Side-chain changes in a nanobody against a ParB/Spo0J protein

The target is a bacterial ParB/Spo0J HTH domain-containing protein.

Target sequence: MAADFPRDLAEKIEAQKISYGAALSLRFLDETGREAACAFLEELRPSSSLMKEFAQHMVDISKKDGITAGEIIDGLKDITRARSSRKIKTEKVRHALRVRRFPLLTEKENELKDAVKKLSLSQNLSLNYPENMEGKKVSLVIRFKNIAELQKSLDEIKKKSDQLDEFLEIL

Starting nanobody, numbered sequentially along the chain: EVQLVESGGGLVQPGGSLTLSCAASGFTFSTSLMAWYRQAPGKKRELVAVIYSAGSTKYMDSVKGRFTISRDNAKNSVYLQMNSLRAEDTAVYYCAANQIGEESRSWGQGTLVTVSS

Here is the predicted structure of the unmutated complex.
């Protein structure tokens, strides 16, 4: 039983329909908003981690943008009513909520994506930057089967060091 | 059909002022996030200002205190008041809208602002 939750949320937590993490955010909505948000999350059935993320986004958008959870969910109806898989629906919902919640961060992420594409790294190299731009460290992953592949990748990285430095300046 | 039509661009001297307007149609304006972007020659398009449906705003640091974004939901319009204009503000200015549920922004055609002596 979750103490200090509205009765409707406590019942949903007990029934394992809404995760505890999502309920921590949803308690800040009014009863109508909680009802709409819970119905949406129960139908979409995202992972526990994504359920928490979606709840946080809906509450934050509602507070800062001054629209109800029901209006947010109505805006997502073309995604949720499509004939696509639940996985695709979940991905599109995640993106739509992030763009609405973090418009400035989304623009920086697009700039970083374009910069990574411009680097034209070989397929066995990947450059990862932190999700939501938390932190300033970047990961470069080299996949290789033998020393010749590793040496080739190290030579590529050395040749592209100026371009990598330009990428780091966007951060 | 979504339409965003910018107006109010022109030539202005440094230190001057200009008001841009964007008339919107073809979507639910009142719940949409509205924004102004700009693109200077040879540069990437950059966000200038955002206004949320309830009227709260955010600005890029370079324009804070000089630019004011506003909206009129009754007229389906968004505005950018630009004061203390500088040469670096020269750009094509674009109105943009995000409807809830859209993966990408809707864009206008742009209006040119030139700040020059």
């Amino acid at each position: 039983m979750a103490a200090d939750f509205p009765r409707d949320l406590a019942e949903k937590i007990e029934a394992q329909k809404i995760s505890y993490g999502a309920a921590l955010s949803l308690r800040f909505l009014d009863e109508t908003g909680r009802e709409a948000a819970c119905a949406f999350l129960e139908e979409l059935r995202p992972s526990s981690s994504l359920m928490k993320e979606f709840a946080q986004h809906m509450v934050d958008i509602s507070k800062k943008d001054g629209i109800t959870a029901g209006e947010i969910i109505d805006g997502l109806k073309d995604i949720t009513r499509a004939r696509s898989s639940r996985k695709i629906k979940t991905e599109k919902v995640r993106h739509a909520l992030r763009v609405r919640r973090f418009p400035l961060l989304t623009e920086k992420e697009n700039e970083l994506k374009d910069a990574v594409k411009k680097l034209s790294l070989s397929q066995n190299l990947s450059l990862n930057y932190p999700e939501n731009m938390e932190g300033k460290k970047v990961s470069l992953v080299i996949r290789f089967k033998n020393i010749a592949e590793l040496q080739k990748s190290l030579d590529e990285i050395k040749k592209k060091s100026d371009q990598l430095d330009e990428f780091l300046e966007i951060l | 059909e979504v339409q965003l039509v910018e107006s109010g661009g022109g030539l202005v001297q440094p230190g001057g002022s200009l008001t841009l307007s964007c008339a919107a149609s073809g979507f639910t304006f009142s719940t949409s996030l509205m924004a102004w972007y700009r693109q200077a020659p040879g540069k990437k398009r950059e966000l200038v200002a955002v206004i949320y449906s309830a009227g709260s705003t955010k600005y890029m640091d370079s324009v804070k205190g000089r630019f004011t974004i506003s909206r009129d939901n009754a007229k389906n319009s968004v505005y950018l008041q630009m004061n203390s204009l500088r040469a670096e503000d020269t750009a094509v200015y674009y109105c943009a809208a995000n409807q809830i549920g859209e993966e990408s922004r809707s864009w206008g055609q742009g209006t040119l602002v030139t700040v020059s002596s």

All structures and binding outcomes here are computed, and none has been measured.

The first mutant carries Ser56→Asn in the nanobody's CDR2. The starting design, our initial parent, has no reliable placement on the target, so Ser56 has no contacts we can trust. According to the prediction, the mutant binds about as well as the parent. Its placement is also uncertain, and Ser56 stays.

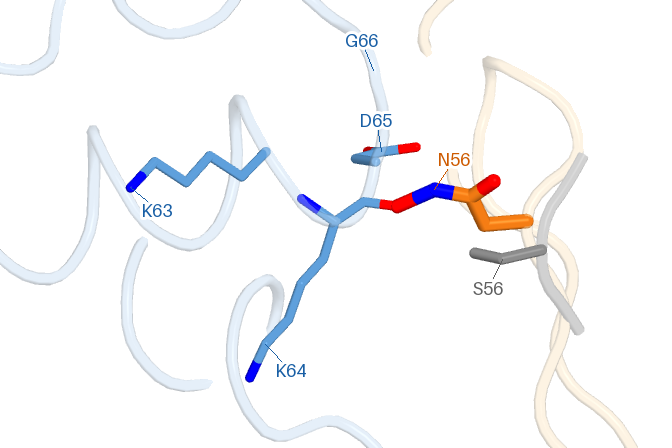
Ser56→Asn near target Lys63, Lys64, Asp65 and Gly66, with the old side chain in gray, the new one in orange and target residues in blue. Only one of the repeated predictions is pictured each time, with dashes for its possible hydrogen bonds; a bond that most other predictions lack is treated as absent in the text.

Tyr52→Ala removes an aromatic ring from CDR2, again with its partners unknown. The mutation seems to hurt predicted binding. The ring may offer useful packing surface, but neither model is reliable enough to show it.

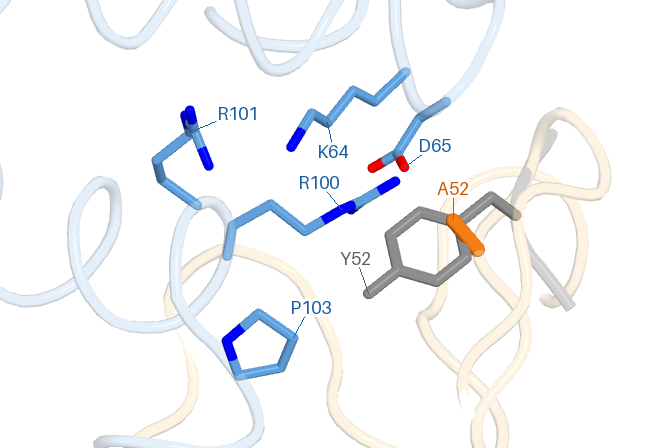
Tyr52→Ala with target Lys64, Asp65, Arg100, Arg101 and Pro103.

Ser32→Arg puts a long, positive side chain into CDR1 of the same parent. Predicted binding moves downward. The mutant has no dependable pose either, so contacts cannot explain the loss.

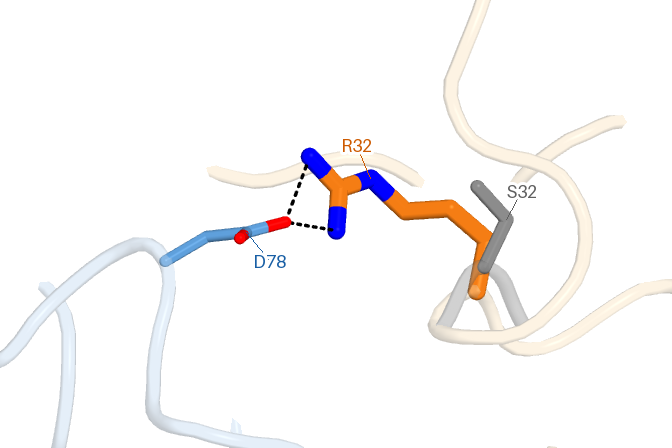
Ser32→Arg near target Asp78, with the two models superimposed.

Next, Ala54→Asp adds a negative charge to CDR2 while Ile100→Val shortens a hydrophobic side chain in CDR3. This mutant is predicted to bind worse than the parent. With the placement still unresolved, we cannot tell which mutation is responsible.

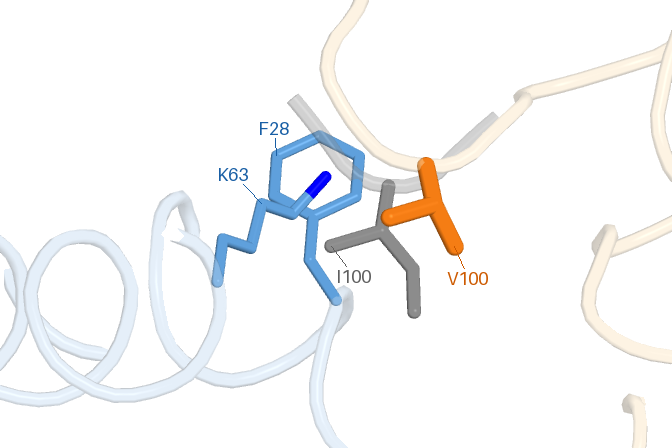
Ile100→Val near target Phe28 and Lys63, with the models superimposed.

Thr31→His in CDR1 comes with Glu103→Ile in CDR3, and neither old residue has assignable contacts. The pair seems to help predicted binding, and this mutant becomes the parent. The nanobody now has a well-defined pose. Its His31 rests against target Ile67 and hydrogen-bonds through its backbone to target Arg100, while its Ile103 lies against target Lys92 and His95. Added packing may settle the loops, though neither mutation can be credited alone.

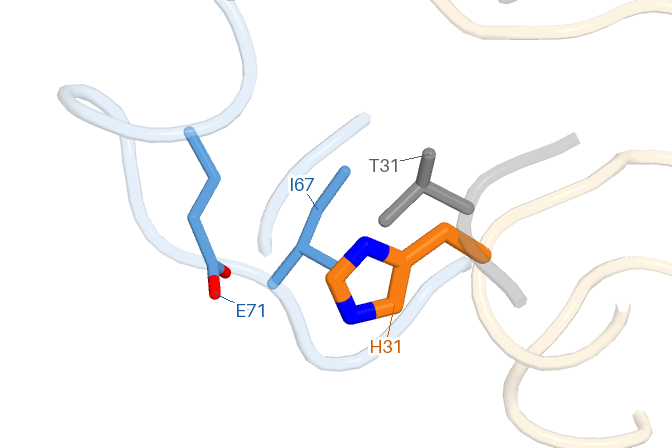
Thr31→His with target Ile67 and Glu71.

Ser56→Asn is now combined with Asn98→Leu in CDR3. In the parent, Ser56 only grazes target Lys64, and the Asn98 backbone hydrogen-bonds to target Arg100. Predicted binding stays about level, so the parent is kept. Asn56 gains a hydrogen bond to the backbone of target Lys64, while Leu98 trades the bond at its position for packing against target Val99. The gains and losses may offset each other.

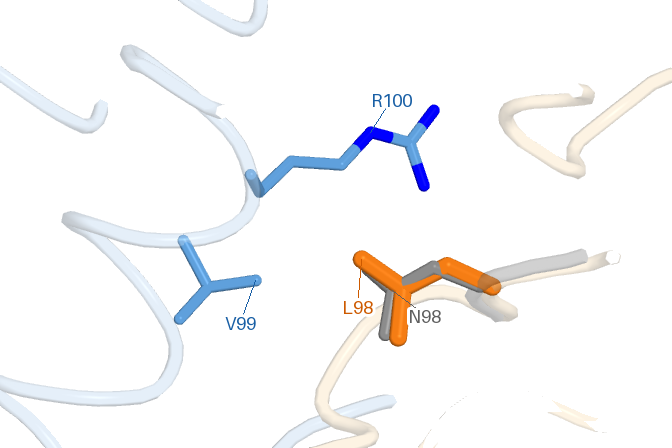
Asn98→Leu with target Val99 and Arg100.

Leu33→Lys and Tyr52→Arg change CDR1 and CDR2 together. Leu33 leans on target Arg100. Tyr52 sits against target Lys64, Asp65 and Pro103 and hydrogen-bonds to the backbone of target Arg101. According to the prediction, the mutant binds far worse than the parent. It loses its defined pose, plausibly because two packing residues give way to positive charges beside a patch already rich in lysine and arginine.

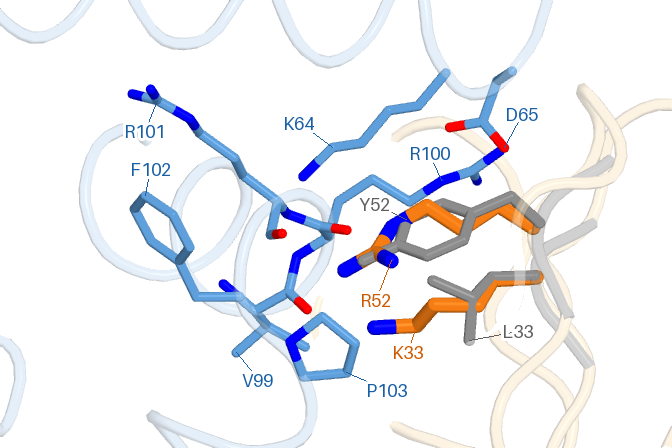
Tyr52→Arg and Leu33→Lys overlaid on the parent's pose, with target Lys64, Asp65 and Val99 through Pro103.

The next mutant pairs Ser53→Arg with Ile100→Gln. Ser53, in CDR2, nestles against target Asp65 and hydrogen-bonds to its side chain and backbone. Ile100 contacts target Ile67, Ile72 and Gly75, where a loop meets a helix. The pair seems to hurt predicted binding badly, and no reliable pose remains. Arginine might complement the aspartate's charge but may be too bulky here, and glutamine is a polar substitute on a hydrophobic surface. Either could account for the loss.

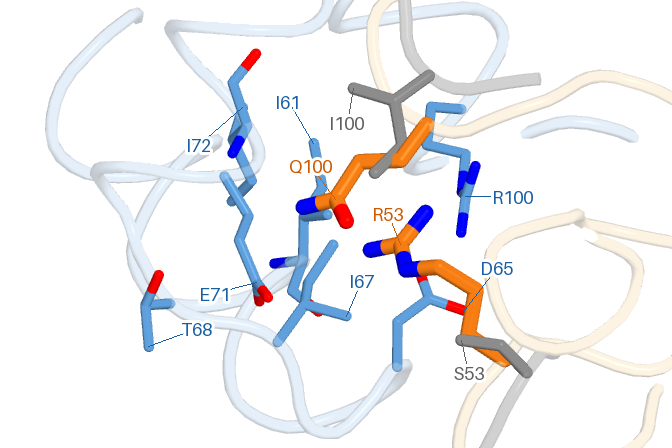
Ile100→Gln and Ser53→Arg overlaid on the parent's pose, with target Asp65, Ile67, Glu71 and Ile72.

Tyr52→Glu and Ile100→Glu replace the ring beside target Lys64 and Pro103 and the side chain covering target Ile67 and Ile72. Predicted binding falls steeply, and the placement becomes uncertain. Nearby positive charges on the target apparently cannot repay the lost packing and the cost of drawing carboxylates out of water.

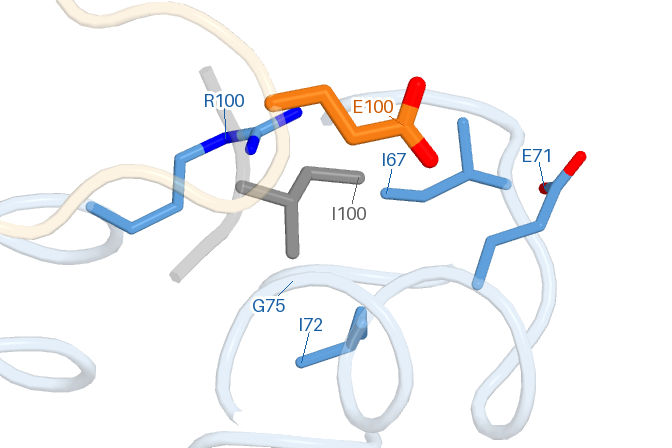
Ile100→Glu with target Ile67, Glu71, Ile72, Gly75 and Arg100.

Tyr52→Phe removes the hydroxyl from the residue that bonds to the backbone of target Arg101. Alongside it, Gly101→Arg enlarges a CDR3 residue that lightly brushes target Gly75, Leu76, Ile79 and Ala96. The mutant is predicted to bind far worse than the parent and cannot be placed reliably. Arginine may crowd that nonpolar surface, and the missing hydrogen bond may also matter, but the effects cannot be separated.

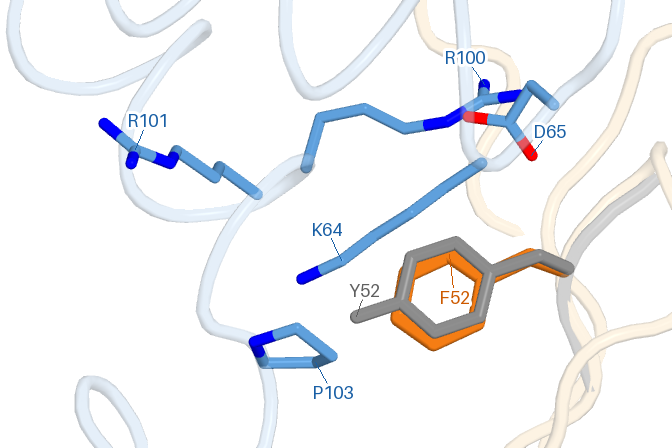
Tyr52→Phe overlaid on the parent's pose, with target Lys64, Asp65, Arg100, Arg101 and Pro103.

Ile100→Asp changes only the residue lying on target Ile67, Ile72 and Gly75. It seems to hurt predicted binding severely, leaving no trustworthy pose. This time the effect belongs to a single position. A short, charged side chain probably cannot cover the hydrophobic patch, which also fits the losses in the glutamine and glutamate mutants.

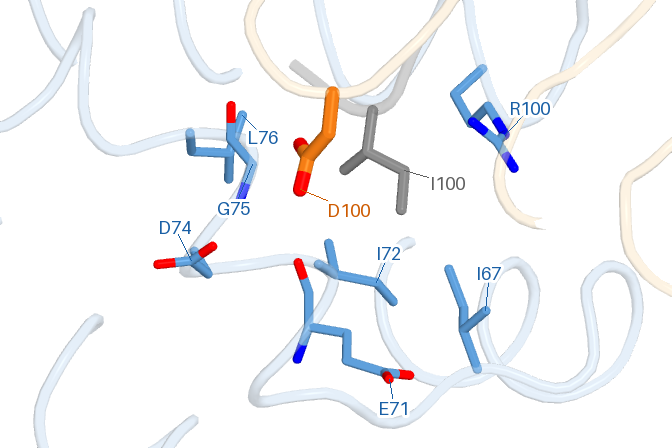
Ile100→Asp overlaid on the parent's pose, with target Ile67, Glu71, Ile72, Gly75 and Leu76.

Leu33→Ile reshapes the side chain touching target Arg100, while Ile100→Arg puts a positive charge over target Ile67 and Ile72. Predicted binding drops sharply, and the pose is lost. Charge of either sign seems poorly suited to nanobody position 100, although the altered branching at position 33 may contribute.

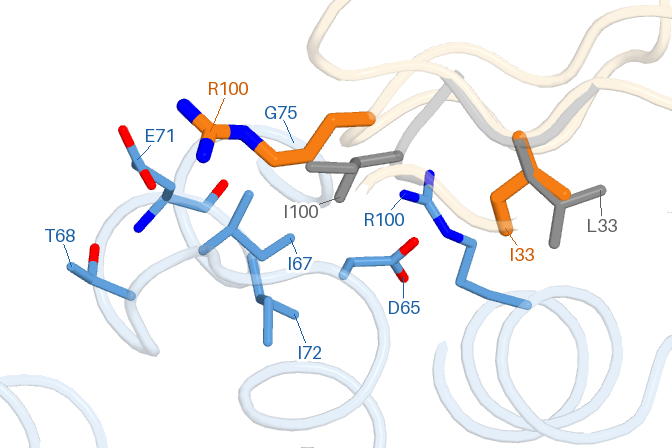
Ile100→Arg and Leu33→Ile overlaid on the parent's pose, with target Asp65, Ile67, Ile72 and Arg100.

Ser53→Gly removes the side chain that touches and hydrogen-bonds to target Asp65. According to the prediction, this mutant binds far better than the parent, and it takes the parent's place. Gly53 keeps a backbone hydrogen bond to target Asp65, and neighboring Ala54 gains a backbone-to-backbone bond with target Lys64. Elsewhere, nanobody Ile103 loses contact with target Lys92. Glycine's small size and flexibility may let CDR2 fit more closely, consistent with the poor showing of the mutant with arginine here.

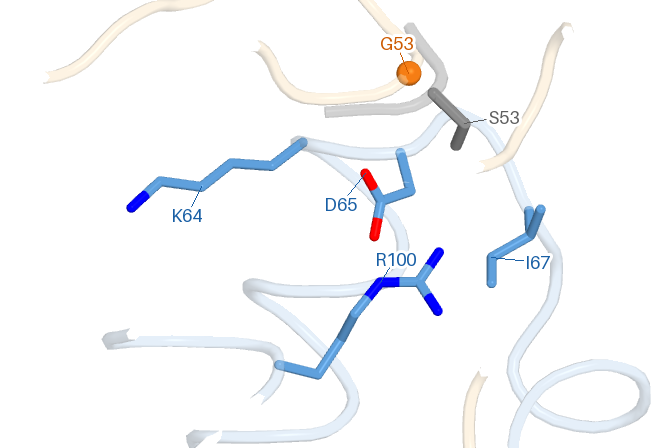
Ser53→Gly with target Lys64, Asp65, Ile67 and Arg100.

Leu33→Glu alters a residue that now lies against both Arg100 and Pro103 of the target. The mutation seems to hurt predicted binding greatly, and the placement is no longer dependable. A salt bridge to arginine is conceivable, but the site probably benefits more from leucine's nonpolar contact with the arginine stem and proline ring. The earlier lysine mutant fits that reading, while the isoleucine mutant is clouded by its second mutation.

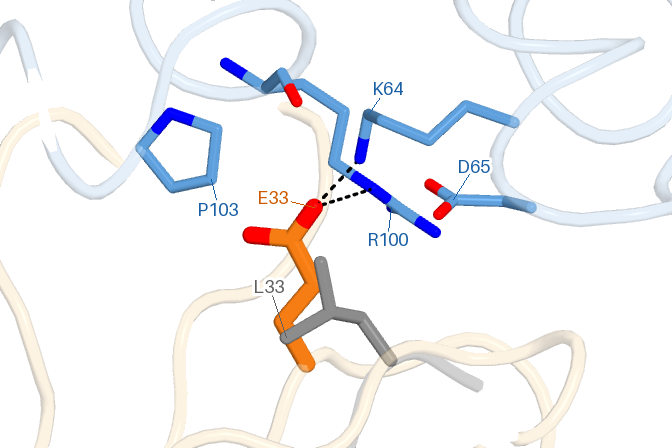
Leu33→Glu with target Lys64, Asp65, Arg100 and Pro103.

Tyr59→Ile in CDR2 is paired with Asn98→Gln. Tyr59 makes glancing contact with target Leu104, and the Asn98 backbone bonds to target Arg100. Predicted binding moves downward. Gln98 keeps that bond, but Ile59 has no steady partner, and nanobody Met60 meets target Leu104 instead. Nanobody Tyr52 also loses its hydrogen bond to the backbone of target Arg101, so a shift in CDR2 may underlie the decline.

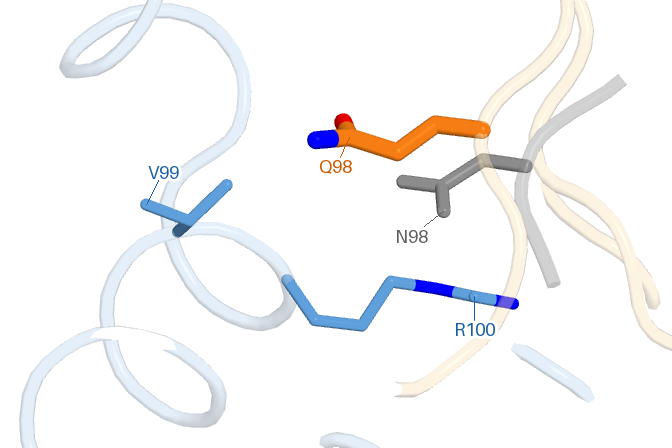
Asn98→Gln with target Val99 and Arg100.

His31→Thr restores the starting residue in CDR1, and Ile100→Trp enlarges the hydrophobic side chain in CDR3. In the parent, His31 touches target Ile67, bonds to the backbones of target Asp65 and Gly66, and uses its own backbone to bond to target Arg100. Ile100 contacts target Ile72, Leu76 and Arg100. The mutant is predicted to bind better than the parent, and both mutations are kept.

Trp100 spreads across target Ile67, Ile72, Leu76, Ala96, Leu97 and Arg100 and hydrogen-bonds to the Ile72 backbone. Thr31 retains only the packing against target Ile67. Nanobody Tyr52 gains a bond to the backbone of target Arg100 but leaves target Pro103, and Gly53 loses its bond to target Asp65. The broad indole ring plausibly outweighs these losses, though tryptophan is not tested alone.

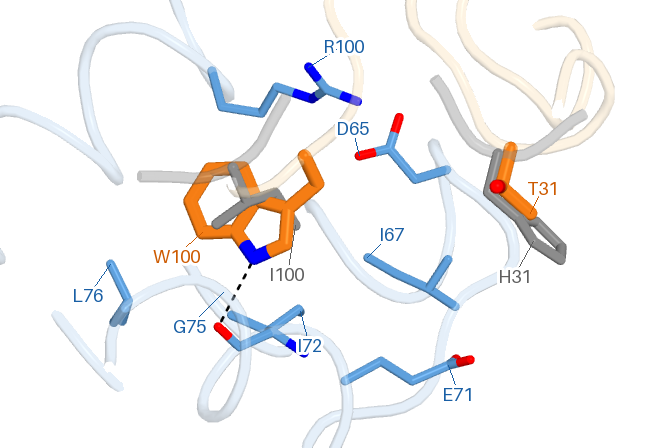
Ile100→Trp and His31→Thr with target Asp65, Ile67, Ile72, Leu76 and Arg100.

This mutant ranks highest in the series. It differs from the start by Ser53→Gly, Ile100→Trp and Glu103→Ile, has a confidently modelled interface, and is predicted to bind far better than the starting design.

Final nanobody: EVQLVESGGGLVQPGGSLTLSCAASGFTFSTSLMAWYRQAPGKKRELVAVIYGAGSTKYMDSVKGRFTISRDNAKNSVYLQMNSLRAEDTAVYYCAANQWGEISRSWGQGTLVTVSS

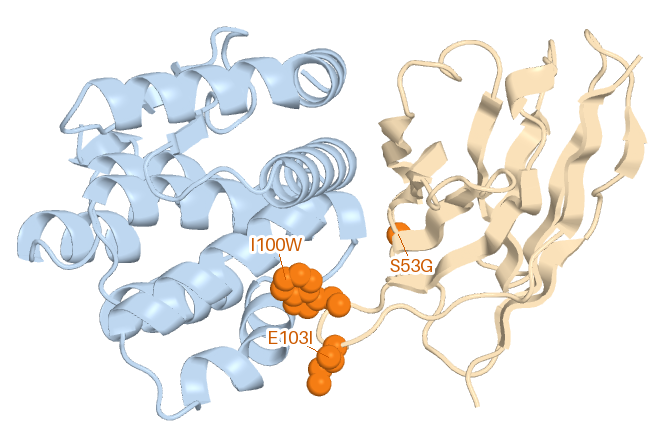
The whole final complex, with the target in pale blue, the nanobody in pale orange and the side chains that differ from the start as orange spheres.

Against this target, the predictions favor a large hydrophobic residue at nanobody position 100, with tryptophan reaching from target Ile67 to the helical residues Ile72, Leu76, Ala96 and Leu97. They favor glycine at position 53, where the backbones of Gly53 and Ala54 bond to that of target Lys64. They also favor keeping Leu33 against target Arg100, and Tyr52 against target Lys64 with its hydroxyl reaching the target backbone at Arg100 and Arg101.

The modelled interface extends onto the nanobody framework, which no mutant tests. Leu47 and Val50 cover target Pro103, Tyr37 hydrogen-bonds to target Glu107, and Lys44 forms a salt bridge with target Glu111. The needs of nanobody positions 31 and 103 are less clear, since His31 is replaceable alongside Trp100 and Ile103 has no steady contact in the final model.

The predictions argue most directly against negative charge at nanobody positions 33 and 100. With less certainty, because the mutations come in pairs, they also disfavor positive charge at those sites, replacing Tyr52, and arginine at position 53 or 101. Overall, they favor nonpolar side chains on the target's nonpolar surfaces, even beside charged residues, and minimal bulk where the two backbones meet.